Scientist: Which surface of the endoribonuclease YoeB from Faecalicoccus does this antibody Fv cover?

Target: MTRDLIKNAENEDFKDMRRYESDTEFVYEIYFSKTALEGLKQLEKLNLINQARDLLELIQKDPFAQPPQYNKLVGNLDGFYSHRINIHHRLIYKVYEEEKKIKVLQL

Starting Fv: VH: EVQLVQSGAEVKKPGASVKVSCKASGYNFTSYFTHWVRQAPGQGLEWIGGIRLNYRLRVYRRKFQGRVTMTADTSTSTVYMELSSLRSEDTAVYYCARLNDYDAFDVWGQGTLVTVSS VL: DVQVTQSPSSLSASVGDRVTITCRSSQSLLSSNGKNDLSWYLHKPGKAPQLLIYEASNRASGVPDRFSGSGSGTDFTLTISSLQPEDFATYYCMQDQHNPITFGQGTKVEIK

Backbone model:
């Protein structure tokens, strides 16, 4: 199930994850789960990779910056955040404030 | 034609570093992961890590974390792997390989023998 | 790490024989999109590995029809329907569903 995949990705060790290398100065290191990598492949096919990159650069500096609006998720996804890429796609992430790290869990 | 061409064989002393190049041609190498895989004498294949520029992603196998660095030069379409603090057990043939959209290595470099001996 | 274990480790065969190699994973290789992240490679001494099968069952471009792959989840098979002289090599399976990427230990196919 999709929620199970997000929870499994949450438990991955940062050392096993793919690390995002920003072109600009950043505050948070970003790491991708396998599920998020599959999402990147889909966004690339839809020509949405640049939109995803813009959001990654945004949250890397400030995961709670507005605009654009982020959403705090609730229920079984409590503690996660999202940003819309478009009306159909969104970036789901978790912020590890003490470590200054972000896990991208789904795209 | 799509191909990967690697730099030549290296002989190194323990404690040194080696930097192997992998030049891509015939495709846009920034749009694929390029991974490194090695084979020590008498051993199987061992994955080291990979880089994909258009996603801005790098990943290193945990045992190599801290000793390996992967970089690229887009002007020459070349990926580099540098392995530091070499030991005799790092003696191997090192391959670069393109990971395709189906998560399989469909293009391989010819291999680079790295020999670490005193 | 996810272990992928090949069987047998080696075999002897004659030209024309049917050869079957298995790859068993310690965890499921089925991805969320319904595809198995399992591929097969042929490797000869002094040459680069060559992709044979991707996503468990799809032949790579230029790979002869005698090579086929099957299986799902944890159990996978590479079959060579009629072994040719150029097929004497070591074969590896590889998984990329789980980090780190891991290869099977290899199966050496030798001439009888």
């Amino acid at each position: 199930m999709t929620r199970d995949l997000i929870k499994n990705a949450e438990n991955e060790d940062f050392k096993d994850m793919r690390r995002y290398e920003s072109d600009t100065e950043f505050v948070y290191e970003i790491y991708f789960s396998k599920t998020a990598l599959e999402g990147l492949k889909q966004l690339e096919k839809l020509n949405l990779i640049n939109q995803a990159r813009d959001l990654l650069e945004l949250i890397q500096k400030d995961p709670f910056a507005q605009p654009p609006q982020y959403n705090k998720l609730v229920g079984n996804l409590d503690g996660f955040y999202s940003h819309r890429i478009n009306i159909h796609h969104r970036l789901i992430y978790k912020v590890y404030e003490e470590e200054k790290k972000i896990k991208v869990l789904q795209l | 034609e799509v191909q990967l061409v690697q730099s030549g064989a290296e002989v190194k002393k323990p404690g040194a570093s080696v930097k192997v190049s992998c030049k891509a041609s015939g495709y846009n190498f920034t749009s694929y992961f390029t991974h490194w895989v090695r084979q020590a004498p008498g051993q199987g294949l061992e994955w080291i890590g990979g880089i994909r520029l258009n996603y801005r992603l790098r990943v290193y196998r945990r045992k190599f974390q801290g000793r390996v660095t992967m970089t690229a030069d887009t002007s020459t379409s070349t990926v580099y792997m540098e392995l530091s603090s070499l030991r005799s057990e790092d003696t191997a043939v090192y391959y670069c390989a393109r990971l395709n959209d189906y998560d399989a290595f469909d293009v391989w470099g010819q291999g680079t023998l790295v020999t670490v001996s005193s | 790490d996810v272990q992928v274990t090949q069987s047998p480790s080696s075999l002897s065969a004659s030209v024309g024989d049917r050869v079957t190699i298995t790859c068993r994973s310690s965890q499921s290789l089925l991805s969320s999109n319904g595809k198995n992240d399992l591929s097969w490679y042929l490797h000869k001494p002094g040459k680069a590995p060559q992709l044979l099968i991707y996503e468990a069952s799809n032949r790579a471009s230029g790979v002869p029809d005698r090579f086929s792959g099957s299986g799902s989840g944890t159990d996978f098979t590479l079959t060579i329907s009629s072994l040719q002289p150029e097929d004497f090599a070591t074969y590896y399976c590889m998984q990329d569903q789980h980090n780190p990427i891991t290869f099977g230990q290899g199966t050496k196919v030798e001439i009888k």

Colleague: It covers a strand edge around Arg18 to Tyr20 and neighboring helices, where hydrophobic Leu37, Leu40 and Ile49 lie among charged residues. Binder residues carry H: or L: for heavy or light chain, target residues have no prefix, and numbering is sequential along each chain. All structures and binding outcomes here are computed, not measured.

Scientist: What does H:R52Y/H:L57I do in CDR-H2?

Colleague: It ranks far worse than the start, our baseline. H:Arg52 normally forms a salt bridge with Glu44, while H:Leu57 rests against Arg18, Tyr20 and Phe32. The candidate has no reliable pose, so lost charge and altered branching are only possible causes.

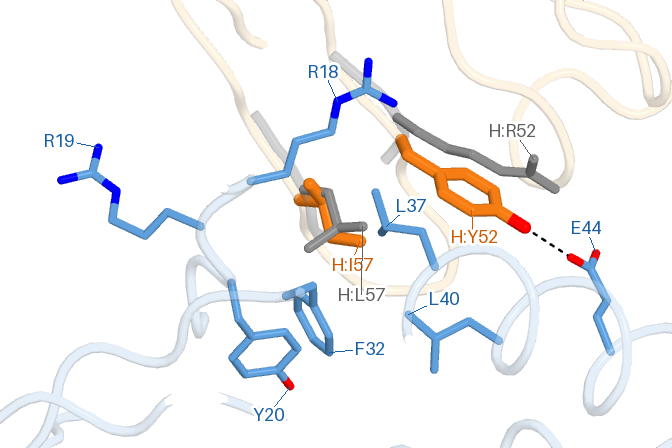
H:R52Y/H:L57I near Arg18, Tyr20, Phe32 and Glu44, with old side chains gray, new ones orange and target residues blue. These views use one predicted model apiece and draw its polar contacts as dashes; the discussion ignores those that don't recur across predictions.

Scientist: And H:S31N/H:R56K/H:D103P, across the heavy-chain loops?

Colleague: That is expected to reduce affinity greatly. In the baseline, H:Ser31 only grazes Glu44, but H:Arg56 pairs with Asp23 and Glu57, and H:Asp103 with Lys34 and Lys41. The new arrangement is uncertain, though lysine lacks arginine's broad bonding head and proline has no charge.

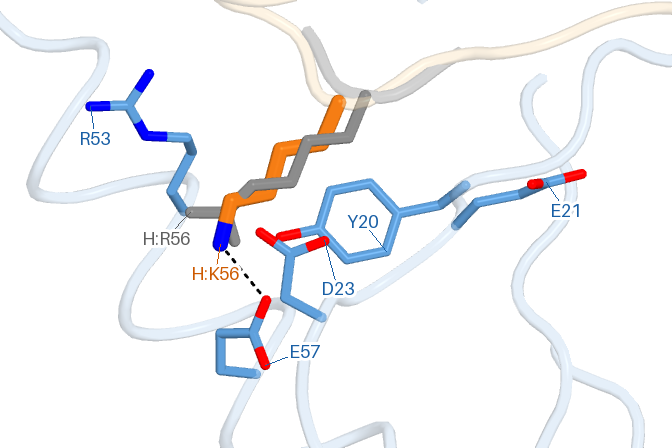
H:R56K beside Tyr20, Asp23 and Glu57.

Scientist: How about H:N28T/H:Y55F/L:N99Y?

Colleague: It ranks worse. In CDR-H2, H:Phe55 lacks tyrosine's hydrogen bond to Glu44 and shifts toward Phe32 and Leu56. In CDR-L3, L:Tyr99 still bonds to Arg18 but releases the Asp16 backbone. H:Arg58 also loses its backbone bond to Arg19, while H:28 makes no steady contact either way. The blame cannot be divided.

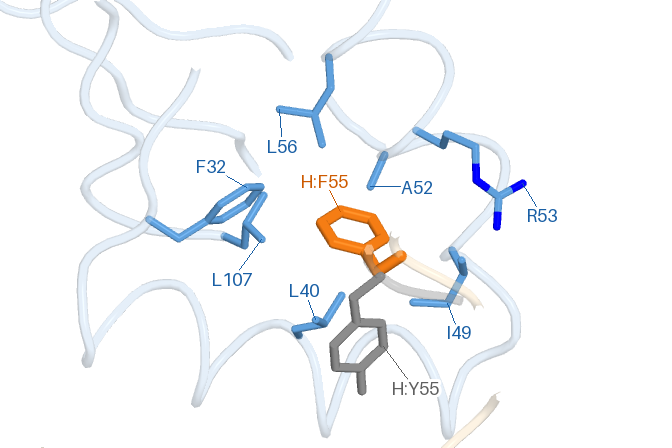
H:Y55F among Phe32, Leu40, Ile49 and Leu56.

Scientist: What comes of H:F33Y/H:Y55E/L:N99R?

Colleague: It is expected to hurt badly. The swaps alter H:Phe33, which touches Leu37 from CDR-H1, along with H:Tyr55 and the hydrogen-bonding L:Asn99. No dependable complex emerges, but glutamate plausibly suits neither the hydrophobic patch nor nearby Glu44.

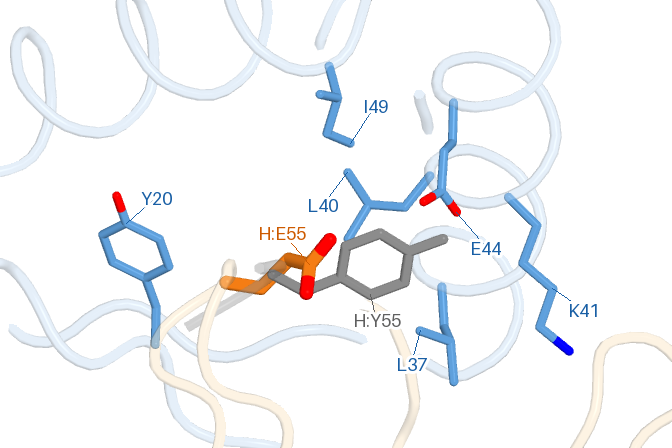
H:Y55E laid onto the baseline pose, near Leu37, Leu40, Glu44 and Ile49.

Scientist: And H:S31Y/H:R58K?

Colleague: This ranks better and becomes the baseline. H:Tyr31 merely brushes Glu44, like serine, and H:Lys58 keeps arginine's backbone bond to Arg19 and contact with Glu21. These contacts don't explain the gain.

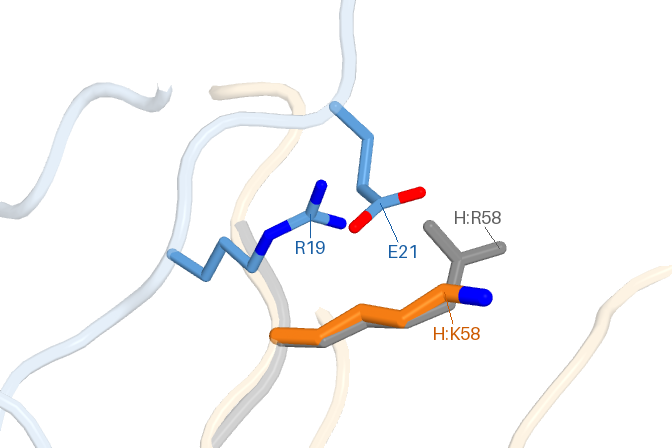
H:R58K beside Arg19 and Glu21.

Scientist: What about H:V59W/L:N99T?

Colleague: The pair is expected to enhance affinity, and both swaps carry forward. In CDR-H2, H:Trp59 lies against Arg18 as valine does, and adds a hydrogen bond to the Asp16 backbone. L:Thr99 gives up its own bond there but stays in contact, and H:Lys58 gains a salt bridge with Glu21. Tryptophan may help by combining a broad ring with a hydrogen-bond donor.

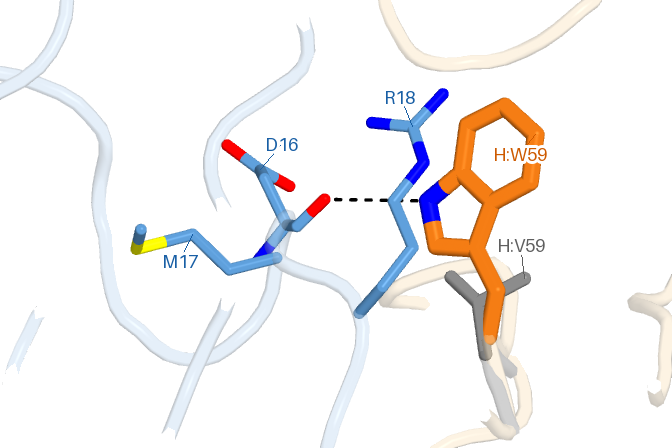
H:V59W beside Asp16, Met17 and Arg18.

Scientist: How does H:Y55I/L:T99N fare?

Colleague: It ranks far worse. H:Ile55 keeps Leu40 and Ile49 but loses Leu37, Lys41 and Glu44, while L:Asn99 regains the Asp16 backbone bond. Since earlier baselines carry that asparagine, I suspect the shorter, beta-branched isoleucine.

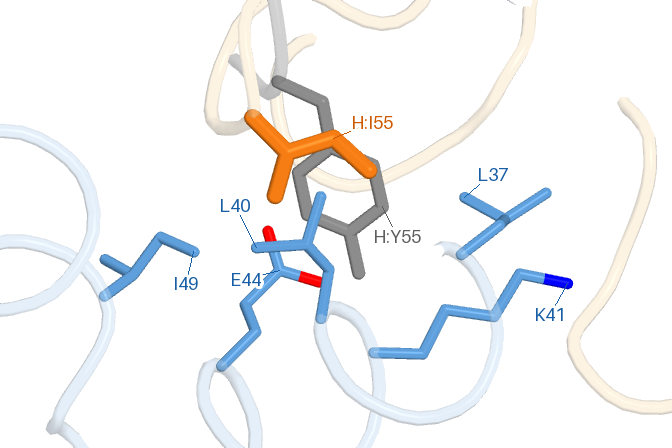
H:Y55I near Leu37, Leu40, Glu44 and Ile49.

Scientist: And H:Y55L/H:W59V?

Colleague: It ranks about level, so the baseline stays. H:Leu55 touches Leu40, Glu44 and Ile49 without tyrosine's hydrogen bond, and H:Val59 keeps Arg18 but not the Asp16 bond. Apparently neither bond is indispensable.

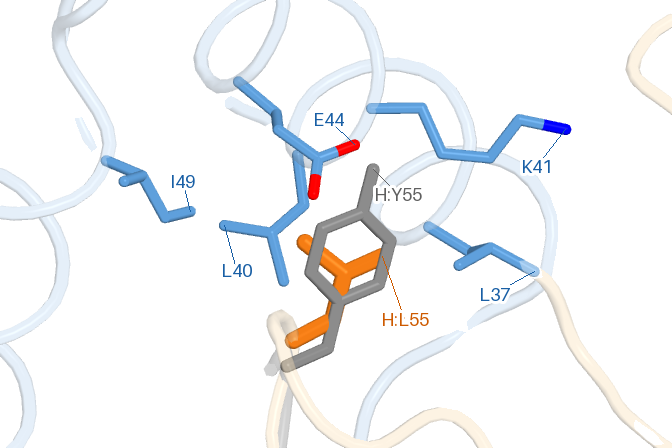
H:Y55L near Leu40, Glu44 and Ile49.

Scientist: What happens with H:K58M/L:T99R?

Colleague: Affinity is expected to fall sharply. Methionine cannot keep lysine's salt bridge with Glu21, and arginine may crowd the spot where threonine meets Asp16. Without a trustworthy pose, both ideas remain inferences.

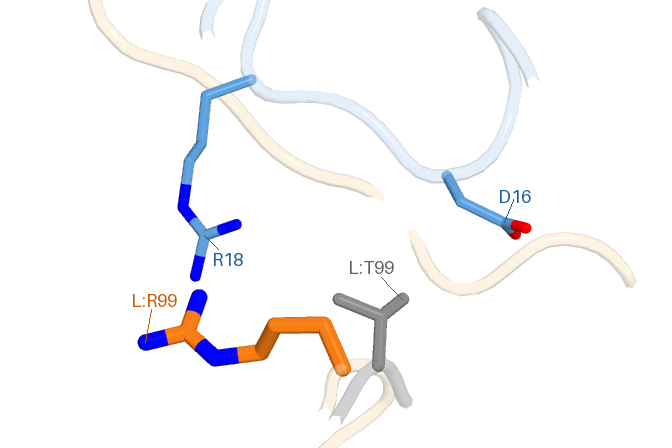
L:T99R laid onto the baseline pose, near Asp16 and Arg18.

Scientist: And H:F33L/H:W59N?

Colleague: That ranks far worse. It removes the aromatic rings lying against Leu37 and Arg18. Smaller side chains may cover them poorly, though the candidate's placement is unresolved.

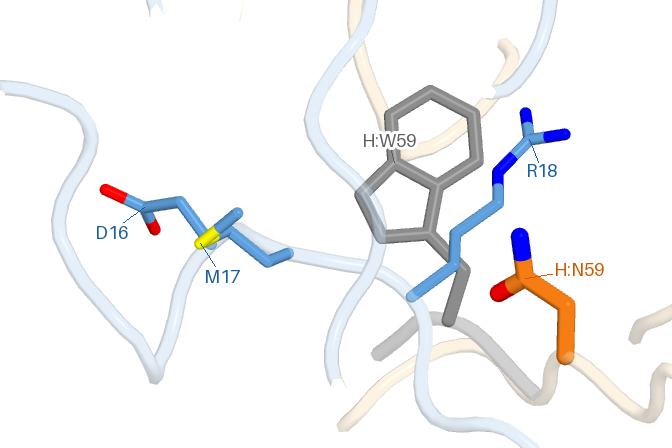
H:W59N beside Asp16, Met17 and Arg18.

Scientist: What of H:N54L/L:D96N/L:T99R?

Colleague: It is expected to hurt severely. Leucine cannot reproduce H:Asn54's side-chain bond to Glu44, L:Asp96 loses its charge near Lys34, and arginine again replaces threonine beside Asp16. There is no credible structure to separate these effects.

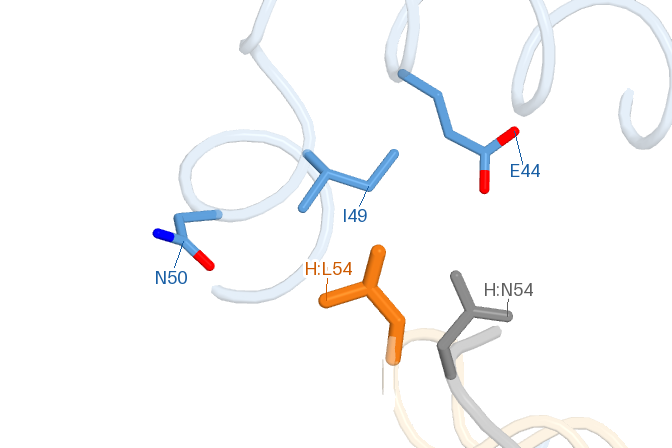
H:N54L near Glu44, Ile49 and Asn50.

Scientist: How does H:F33I/H:Y55F compare?

Colleague: Far worse than the baseline. Both original rings touch Leu37, so changing them together may disturb that shared packing, besides removing the hydroxyl that bonds to Glu44. The new contacts cannot be assigned.

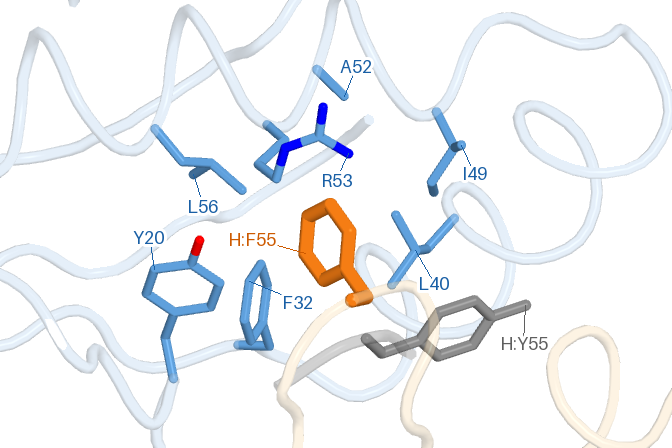
H:Y55F among Tyr20, Phe32, Leu40 and Ile49.

Scientist: And H:N54G/H:Y55F/H:W59V?

Colleague: Little change is expected, and it isn't kept. H:54 and H:55 lose their bonds to Glu44, and H:59 its bond to Asp16, while H:Phe55 settles toward Tyr20, Phe32 and Leu56. Glycine's flexibility might accommodate that shift, but no candidate isolates it.

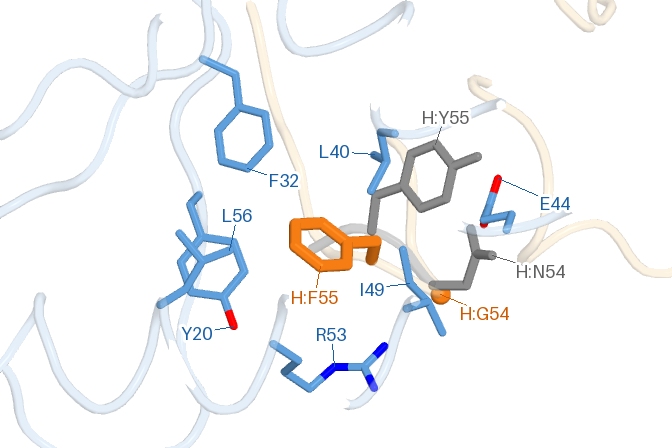
H:N54G/H:Y55F near Tyr20, Phe32, Glu44 and Leu56.

Scientist: What about H:R52H/H:Y55L/H:W59V?

Colleague: It ranks about the same, leaving the baseline in place. H:Leu55 and H:Val59 behave as before, and H:His52 scarcely reaches Glu44, so that salt bridge seems dispensable here. New contacts, including L:Asp96 pairing with Lys34, may compensate.

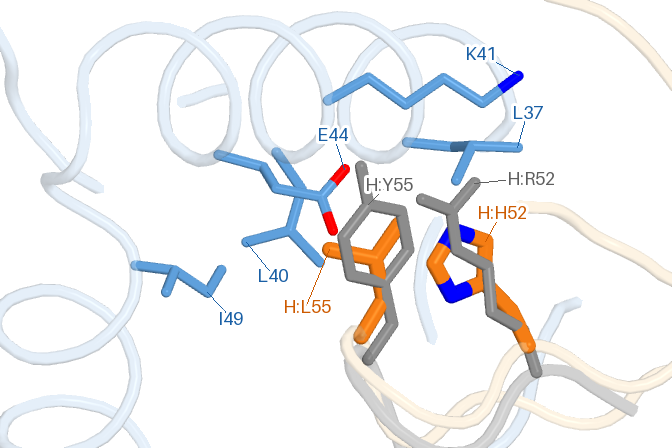
H:R52H/H:Y55L near Leu40, Lys41, Glu44 and Ile49.

Scientist: And H:Y31S/H:Y102G/L:D37A?

Colleague: This is expected to help and becomes the baseline. Neither H:31 nor H:102 contacts the target steadily, before or after, and L:Ala37 in CDR-L1 gives up a salt bridge with Lys34. Elsewhere, L:Ser32 now meets Leu5 and L:Thr99 bonds to the Asp16 backbone. Smaller side chains may let the loops settle, but the direct contacts don't explain it.

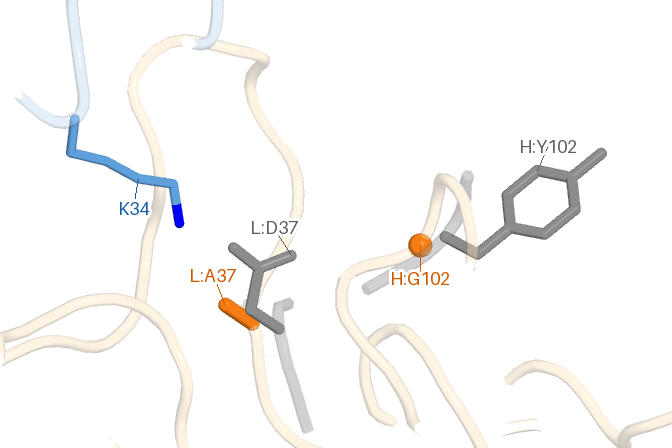
H:Y102G/L:D37A shown with Lys34.

Scientist: How about H:K58Y/H:W59Y?

Colleague: The ranking is essentially unchanged, so neither swap stays. H:Tyr58 keeps the backbone bond to Arg19 and trades the Glu21 salt bridge for more contact with Arg19. H:Tyr59 still covers Arg18, bonding to it instead of Asp16. The exchanges seem to balance.

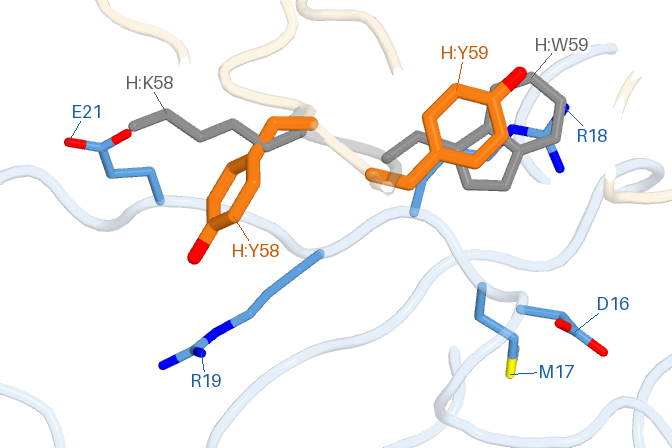
H:K58Y/H:W59Y along Asp16, Arg18, Arg19 and Glu21.

Scientist: Which design is best overall?

Colleague: The one carrying H:R58K/H:V59W/H:Y102G/L:D37A/L:N99T, with H:31 back to serine. It ranks far better than the start, and its interface is confidently predicted.

Final Fv: VH: EVQLVQSGAEVKKPGASVKVSCKASGYNFTSYFTHWVRQAPGQGLEWIGGIRLNYRLKWYRRKFQGRVTMTADTSTSTVYMELSSLRSEDTAVYYCARLNDGDAFDVWGQGTLVTVSS VL: DVQVTQSPSSLSASVGDRVTITCRSSQSLLSSNGKNALSWYLHKPGKAPQLLIYEASNRASGVPDRFSGSGSGTDFTLTISSLQPEDFATYYCMQDQHTPITFGQGTKVEIK

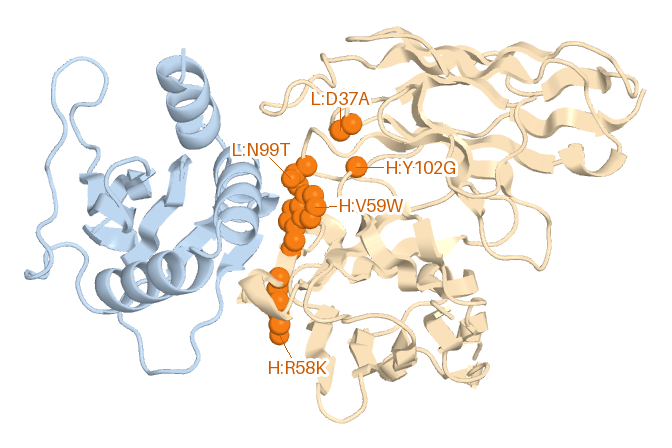
The final complex, with the target pale blue, the binder pale orange and side chains differing from the start as orange spheres.

Scientist: So what does this target want from a binder?

Colleague: The predictions favor an interface centered on CDR-H2. Tyrosine at H:55 covers the hydrophobic patch and bonds to Glu44, with leucine tolerated and phenylalanine holding level only alongside H:N54G/H:W59V. H:Arg56 pairs with Asp23 and Glu57, H:Leu57 meets Tyr20 and Phe32, and lysine or tyrosine at H:58 follows the strand edge. At H:59, an aromatic ring or valine covers Arg18. Around these sit H:Phe33 against Leu37, acidic H:Asp103 between Lys34 and Lys41, and a small polar residue at L:99.

They disfavor candidates with glutamate or isoleucine at H:55, arginine at L:99, or replacements for H:Phe33, H:Arg56, H:Leu57 or H:Asp103. Every candidate combines swaps, so each single-position preference remains an inference.